# Fitting a nanobody to the loops of an actinomycete dehydrogenase

A surface made largely of loops poses a mixed chemical problem: hydrophobic side chains lie beside charged groups and exposed backbone, and covering the former can strip water from the latter. The site considered here is such a surface, on an NAD(P)-dependent dehydrogenase of the short-subunit alcohol dehydrogenase family from Actinomycetes. All structures and binding effects below are computed, and none is measured.

Target sequence: MPSVIVVGVGPGIGTSVARRFAREGFTVGLIARREETVAAAAEAVGGTTWTRTADATDEKALRAALRAFVDEHGTPDVVVYNAAIIRTDEPGELDQQTMLDTYAVNVVGAITTAGELLPEMTGTFVVTSGMVRPDPALTSLSLGKVGVRGLVELLNAWRPEVHTASVTVGGPVEPGGPWDPDEIAEHYWELHTGAVTDREVRHGC

Starting nanobody sequence: QLQLVESGGGLVQAGGSMRLSCAASRNFGNHYVGWHRQAPGKQRELVAKILGRFITYADSVKGRFTISRDNTKNTVYLQMNSLKVEDTAVYYCAAEHSYDGETYWGQGTQVTVSS

Predicted starting complex, target first:
Amino acid sequence: MPSVIVVGVGPGIGTSVARRFAREGFTVGLIARREETVAAAAEAVGGTTWTRTADATDEKALRAALRAFVDEHGTPDVVVYNAAIIRTDEPGELDQQTMLDTYAVNVVGAITTAGELLPEMTGTFVVTSGMVRPDPALTSLSLGKVGVRGLVELLNAWRPEVHTASVTVGGPVEPGGPWDPDEIAEHYWELHTGAVTDREVRHGC
Amino acid sequence: QLQLVESGGGLVQAGGSMRLSCAASRNFGNHYVGWHRQAPGKQRELVAKILGRFITYADSVKGRFTISRDNTKNTVYLQMNSLKVEDTAVYYCAAEHSYDGETYWGQGTQVTVSS
Repeated sequence: MPSVIVVGVGPGIGTSVARRFAREGFTVGLIARREETVAAAAEAVGGTTWTRTADATDEKALRAALRAFVDEHGTPDVVVYNAAIIRTDEPGELDQQTMLDTYAVNVVGAITTAGELLPEMTGTFVVTSGMVRPDPALTSLSLGKVGVRGLVELLNAWRPEVHTASVTVGGPVEPGGPWDPDEIAEHYWELHTGAVTDREVRHGC
Repeated sequence: QLQLVESGGGLVQAGGSMRLSCAASRNFGNHYVGWHRQAPGKQRELVAKILGRFITYADSVKGRFTISRDNTKNTVYLQMNSLKVEDTAVYYCAAEHSYDGETYWGQGTQVTVSS
């Protein structure tokens, strides 16, 4: 019984990925910080979904949500980490706590997710990335997305039984545009099926 | 709490221009900030939103409206050009948290476009 967990299931890429796998008959787990967000995602995906709220920066809560999915549905075939926080900031005015808080969402939540699930998985772990060229006006996001790409290399070395990859999105996500979330979601499916075996897939970069 | 104060609405003739402002009570660097509008008898719809270089426009306003922000003043501007009667609505400033989607709303400002 194939299954996928999407951590960070907002209305853009997260929902499109969840819907893409649901269309193929996957059991779909939806995790986001707020109840309103998971409810909207479940409605957009349709049918019966598994939902939980967890803040990606609350290590214990995130591990518990992932474990609850495994207890009910077994080890997932695919895990997607799509949570992010976008903030305008420059290196000269970015305080330490703000940087740590954004990095907790953008990178550490992926580490927590991988640490909980990858030791028992075979299959695919995909992280959403971006900021191919770092932007000093988006310093915390830029460092986070560089960190996620580095994490992909580390996780493949650590758990070679799992294909870990990033989908690196080159611009603003908008339905019908060059960075259409439904078109982006196809990369996640192709990584799952083995049609793409790369560690980084770039969309419109 | 993030509080939003709109200004700049009013009456304008079709083909004219108007600029809306939305001032935030504190830094909004981690929020999409922008405008929604609600015409009588219609549902509220997104007009435009901005977070850094990430900008979204509704199709109905592309090429006519421009959103911008001034981080030093915690203020977002909507420049509305080539106004049409169908742009008549109450315009609400909104700030949507980029991580969790929590949204704060202003009180709204009336824009009326007369033919």

Numbering runs sequentially along each chain and follows no antibody scheme. Each step mutates the best design so far and is ranked against it. CDR1, CDR2 and CDR3 are the nanobody's binding loops.

## Step 1: S98Y/E102W

In CDR3, Ser98 rests against target Ile86 and hydrogen-bonds to its backbone, while Glu102 touches target Arg34. With both made aromatic, the design ranks far lower. No reliable binding pose emerges, and the effects of the two mutations cannot be separated here.

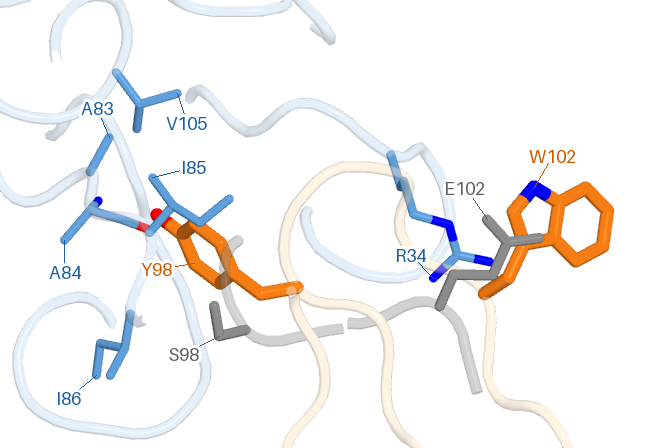
S98Y/E102W laid onto the earlier pose, with old side chains gray, new ones orange and target residues, including Arg34 and Ile86, blue. Here and below, any dashes link polar atoms that lie close in one sampled model; the text goes by what most predictions agree on, which may be fewer bonds.

## Step 2: G29N

Gly29 of CDR1, whose backbone hydrogen-bonds to that of target Thr88, becomes asparagine. The variant scores above the start and is carried forward. The backbone bond persists, while binder Leu51 loses contact with target Arg87. These contacts do not explain the gain, though replacing a flexible glycine may steady the loop.

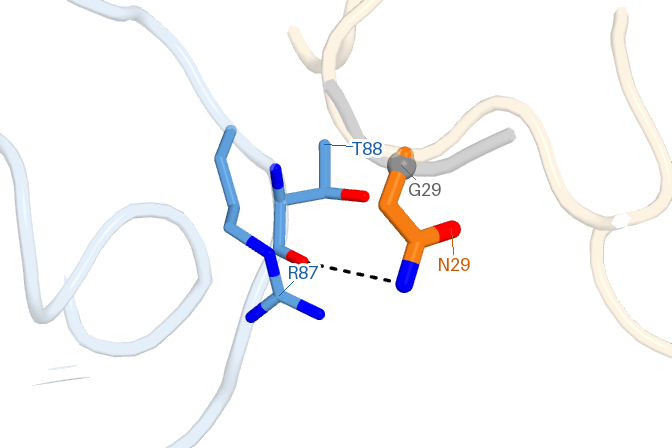
G29N beside target Arg87 and Thr88.

## Step 3: F54L

Phe54 of CDR2 lies among target Ile86, Leu138, Leu141 and Pro172. Leucine in its place ranks lower. It reaches only Leu138, which binder Arg53 no longer touches, although binder Leu51 regains target Arg87. The smaller side chain probably cannot span this hydrophobic patch as the ring does.

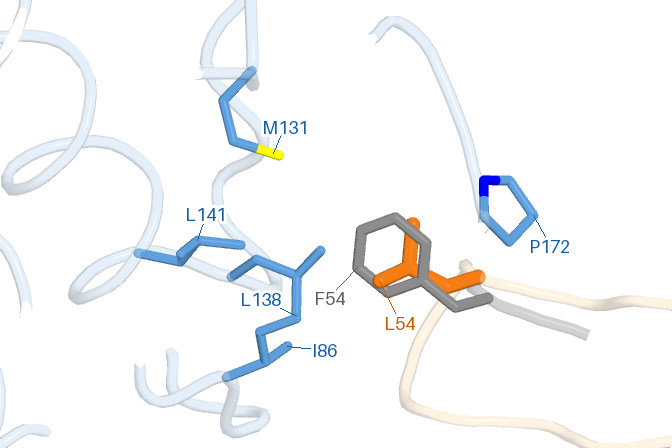
F54L with target Ile86, Met131, Leu138, Leu141 and Pro172.

## Step 4: D100W

Tryptophan replaces Asp100 of CDR3, which forms a salt bridge with target Arg33, touches Arg34 and hydrogen-bonds through its backbone to Thr37. The result scores far below the best design so far, and its placement on the target is uncertain. Exchanging a compact anion for a bulky neutral ring beside these arginines likely costs both charge pairing and fit.

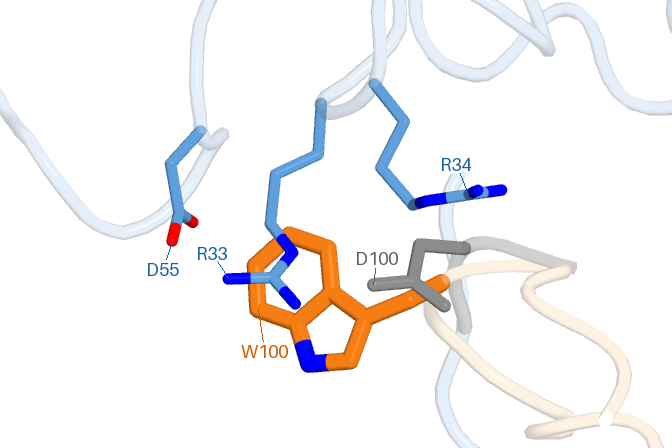
D100W laid onto the earlier pose, near target Arg33, Arg34 and Asp55.

## Step 5: G101Y

Gly101 of CDR3 only grazes target Arg34. With tyrosine here the design ranks higher, and the mutation is kept. The new side chain settles against target Gly10, Pro11 and Thr37, so the gain plausibly comes from covering surface that glycine cannot reach. Proline rings are common packing partners for aromatic side chains.

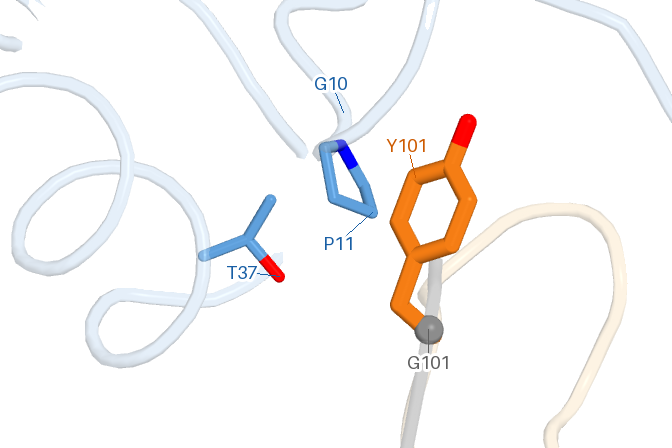
G101Y with target Gly10, Pro11 and Thr37.

## Step 6: L51V/S98V

Leu51 of CDR2 and Ser98 of CDR3, both in contact with target Ile86, become valines. The pair ranks far lower and yields no dependable pose. Valine shortens position 51 and removes the hydroxyl at 98, and either change could be responsible.

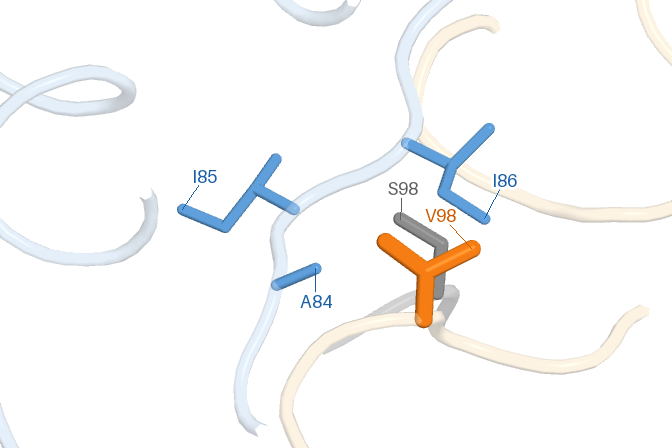
S98V beside target Ala84, Ile85 and Ile86.

## Step 7: N30D/Y32F

In CDR1, Asn30 touches target Arg87 and Tyr32 touches target Ile86. Changing them to aspartate and phenylalanine gives a design that scores above the best so far and takes its place. Asp30 keeps Arg87 and adds target Ile85, while Phe32 stays on Ile86. A negative charge may suit the nearby arginine, and a less polar ring the isoleucine, but neither mutation can be credited alone.

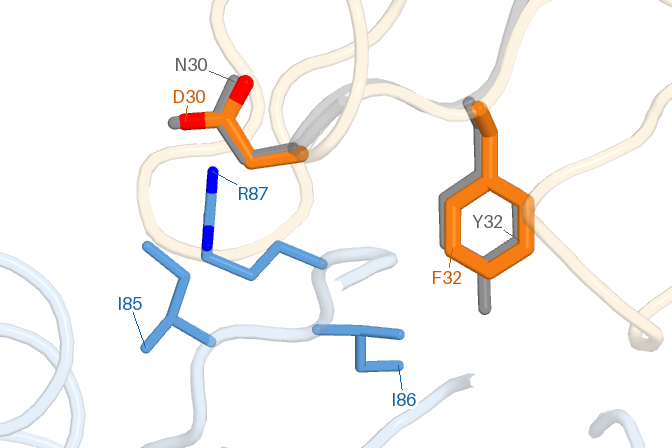
N30D/Y32F along target Ile85, Ile86 and Arg87.

## Step 8: S98E/E102R

Binder Ser98, bonded to the backbone of target Ile86, becomes glutamate, and Glu102, next to target Arg34, becomes arginine. This variant ranks far lower. With no trustworthy pose, any explanation is tentative: glutamate may be too long for the serine's place, and it cannot donate a hydrogen bond as a hydroxyl can.

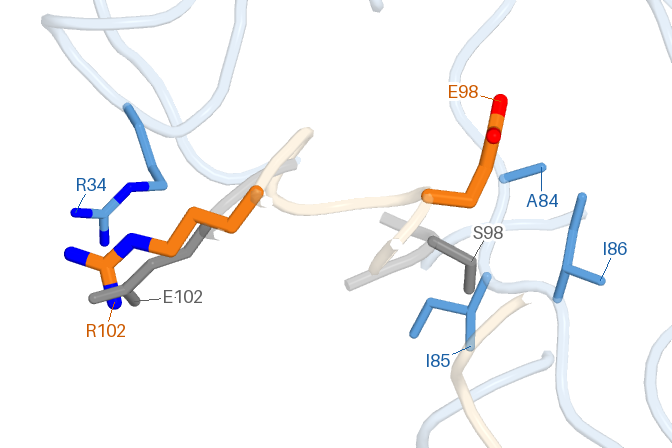
S98E/E102R with target Arg34, Ala84, Ile85 and Ile86.

## Step 9: Y99H

Tyr99 of CDR3 nestles among target Arg33, Ala84, Ile85 and Val105, hydrogen-bonding to Asp55 and the backbone of Ala56. Histidine here scores below tyrosine. It retains Ala84, Ile85 and Val105 and bonds to the Ala84 backbone, but loses Arg33, Asp55 and Ala56. The shorter side chain apparently cannot reach the polar partners of the tyrosine hydroxyl.

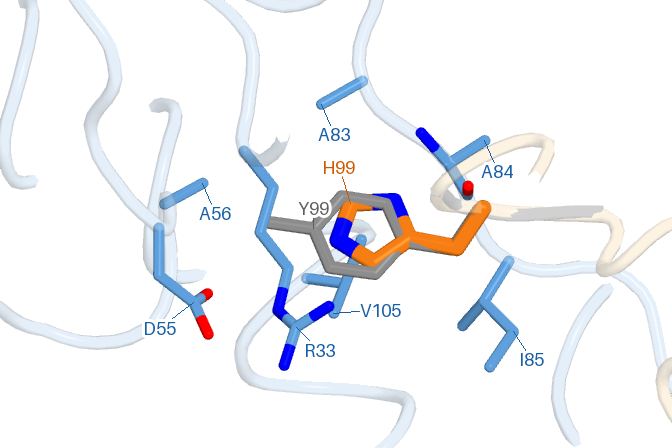
Y99H among target Arg33, Asp55, Ala56, Ala84, Ile85 and Val105.

## Step 10: E102W

Binder Glu102, which lies against target Arg34, now changes to tryptophan alone. The design ranks far lower. Trp102 finds no lasting partner, and distant contacts shift: binder Phe54 leaves target Ile86 and Leu141, and binder Arg53 leaves Leu138. New contacts, from Phe54 to target Gly171 and from binder Leu46 to Glu174, evidently do not compensate. The bulky ring may disturb how the whole nanobody sits.

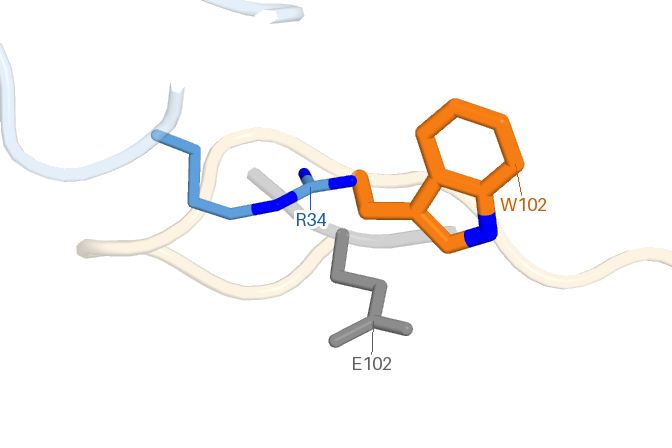
E102W beside target Arg34.

## Step 11: E102R

Arginine replaces the same Glu102, reversing the charge next to target Arg34. The ranking is about unchanged. Arg102 still touches Arg34 despite their like charges, which suggests that charge matters little here and points to S98E as the main liability in step 8. Glutamate stays.

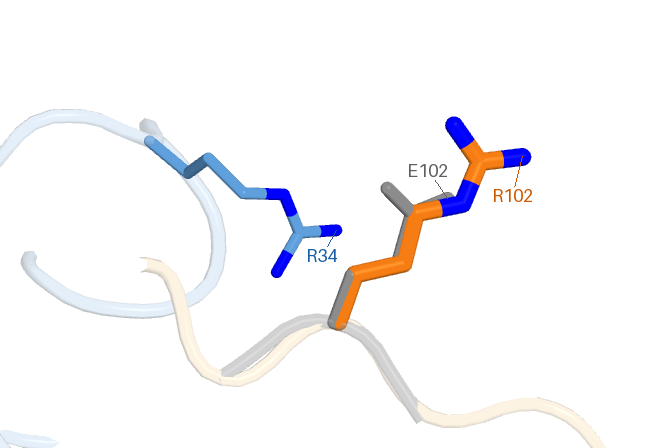
E102R beside target Arg34.

## Step 12: D30V/L51I

Binder Asp30, on target Ile85 and Arg87, becomes valine, while Leu51, on target Ile86, becomes isoleucine. Together they score below the best design so far. Val30 keeps only Arg87, and Ile51 keeps Ile86. Binder Asn29 and Gly52 gain contacts with target Thr88, and Arg53 with target Asp135, but Arg53 loses Leu138 and binder Phe54 loses Ile86 and Leu141. The lost hydrophobic packing may outweigh the gains, whichever mutation causes it.

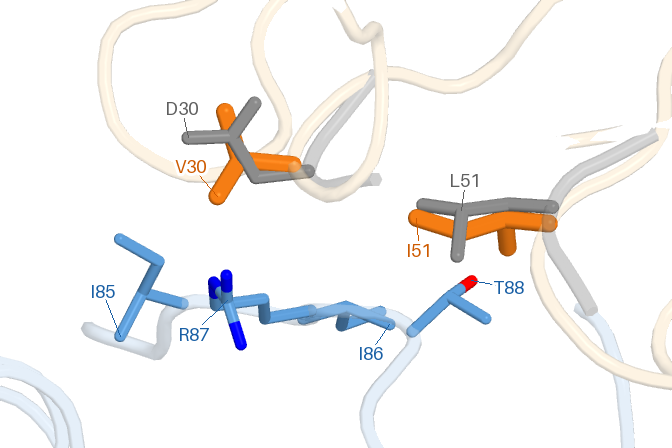
D30V/L51I along target Ile85, Ile86, Arg87 and Thr88.

## Step 13: D30Y/G52T

Tyrosine replaces binder Asp30 at target Ile85 and Arg87, and threonine replaces Gly52 of CDR2, which brushes target Thr88. The combination ranks far lower. Tyr30 makes only glancing contact with target Ile86 and Arg87. Thr52 meets target Ala137 and Leu138, while binder Arg53 and Phe54 lose Leu138 and Phe54 also loses Ile86. Added bulk at either position may displace CDR2, a cost that a new salt bridge from binder Glu102 to target Arg34 does not appear to repay.

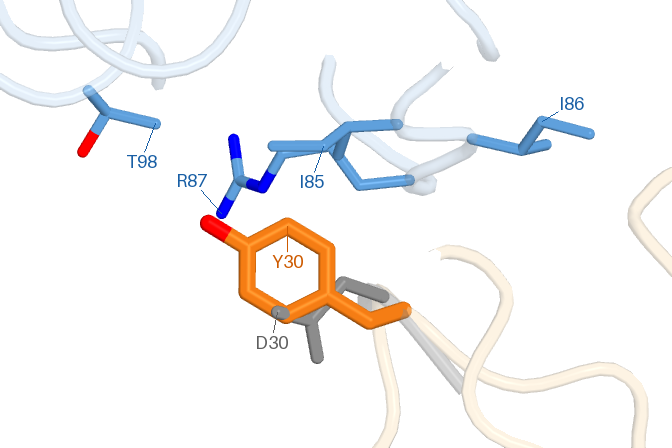
D30Y with target Ile85, Ile86, Arg87 and Thr98.

## Step 14: E102Q

Binder Glu102, alongside target Arg34, becomes its neutral counterpart, glutamine. This scores about level with the best design so far and is not adopted. The Arg34 contact remains. Since glutamate, arginine and glutamine all serve where tryptophan does not, a slender, flexible shape seems more important than charge.

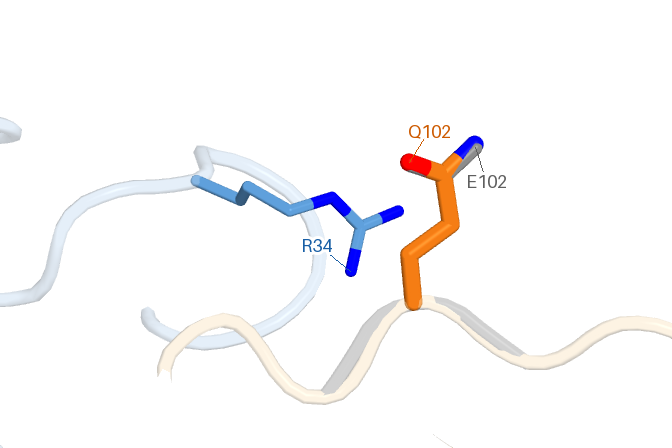
E102Q beside target Arg34.

## Step 15: S98I

Isoleucine replaces binder Ser98, the hydrogen-bond partner of the target's Ile86 backbone. On its own, this mutation ranks far lower, and no credible pose is found. Position 98 probably needs small size, a hydroxyl or both, which also fits the paired variants carrying tyrosine, valine or glutamate there.

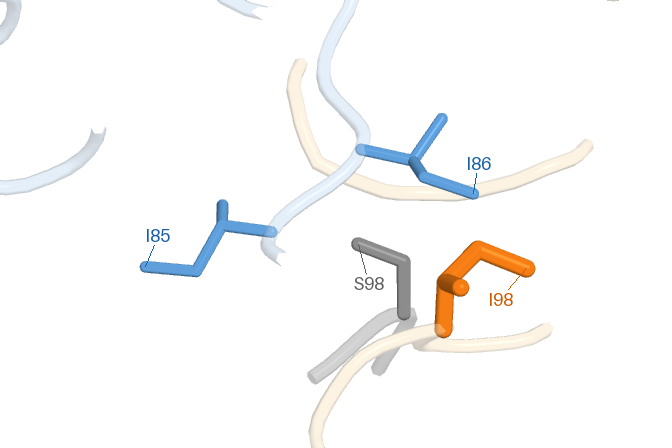
S98I beside target Ile85 and Ile86.

## Step 16: Y101W

Binder Tyr101, covering target Gly10, Pro11 and Thr37, becomes tryptophan. The two designs rank about equally, and tyrosine is retained. Trp101 keeps Gly10 and Pro11 but not Thr37, suggesting that an aromatic face over the glycine and proline supplies most of the benefit.

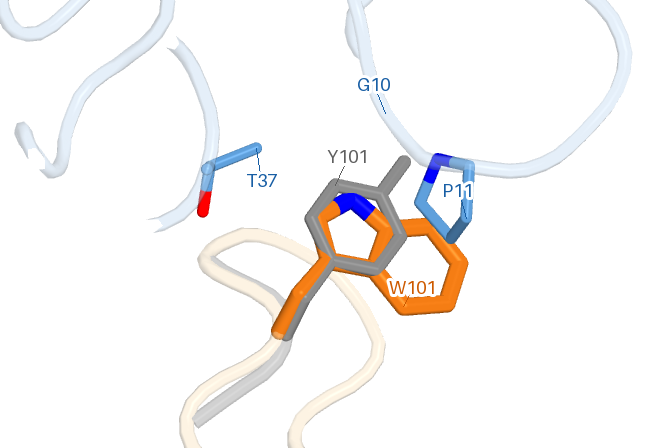
Y101W with target Gly10, Pro11 and Thr37.

## The resulting design: G29N/N30D/Y32F/G101Y

The best design overall carries the mutations of steps 2, 5 and 7. It ranks far higher than the start, and its interface is predicted with confidence.

Final sequence: QLQLVESGGGLVQAGGSMRLSCAASRNFNDHFVGWHRQAPGKQRELVAKILGRFITYADSVKGRFTISRDNTKNTVYLQMNSLKVEDTAVYYCAAEHSYDYETYWGQGTQVTVSS

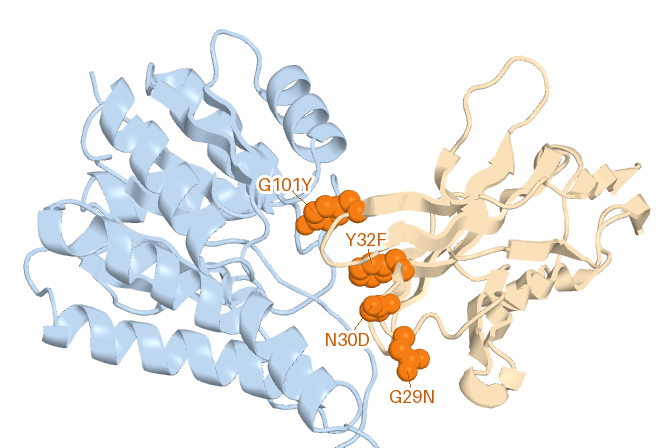
The whole final complex, with the target pale blue, the binder pale orange and side chains that differ from the start as orange spheres.

## What this target wants from a binder

The predictions favor a CDR3 that combines close polar fit with aromatic packing. That means a small serine at 98 against the target's Ile86 backbone, tyrosine at 99 reaching Asp55 and Ala56, aspartate at 100 paired with Arg33, and tyrosine or tryptophan at 101 over Gly10 and Pro11. Binder position 102 accepts flexible polar side chains whether negative, neutral or positive.

In CDR2, the predictions favor Phe54 spanning the target's hydrophobic patch around Ile86 and Leu138. Binder Arg53 and Lys49 form modelled salt bridges with target Asp135 and Glu174, though neither is tested by mutation. In CDR1, the preference is for Asn29 hydrogen-bonding to target Thr88, with Asp30 and Phe32 as a pair along Ile85 to Arg87.

Predicted binding suffers with larger side chains at binder position 98, tryptophan at 100 or 102, and smaller replacements for Phe54 or Tyr99. Changes that draw Phe54 off target Ile86 are also best avoided, since such variants rank lower even when they gain contacts elsewhere.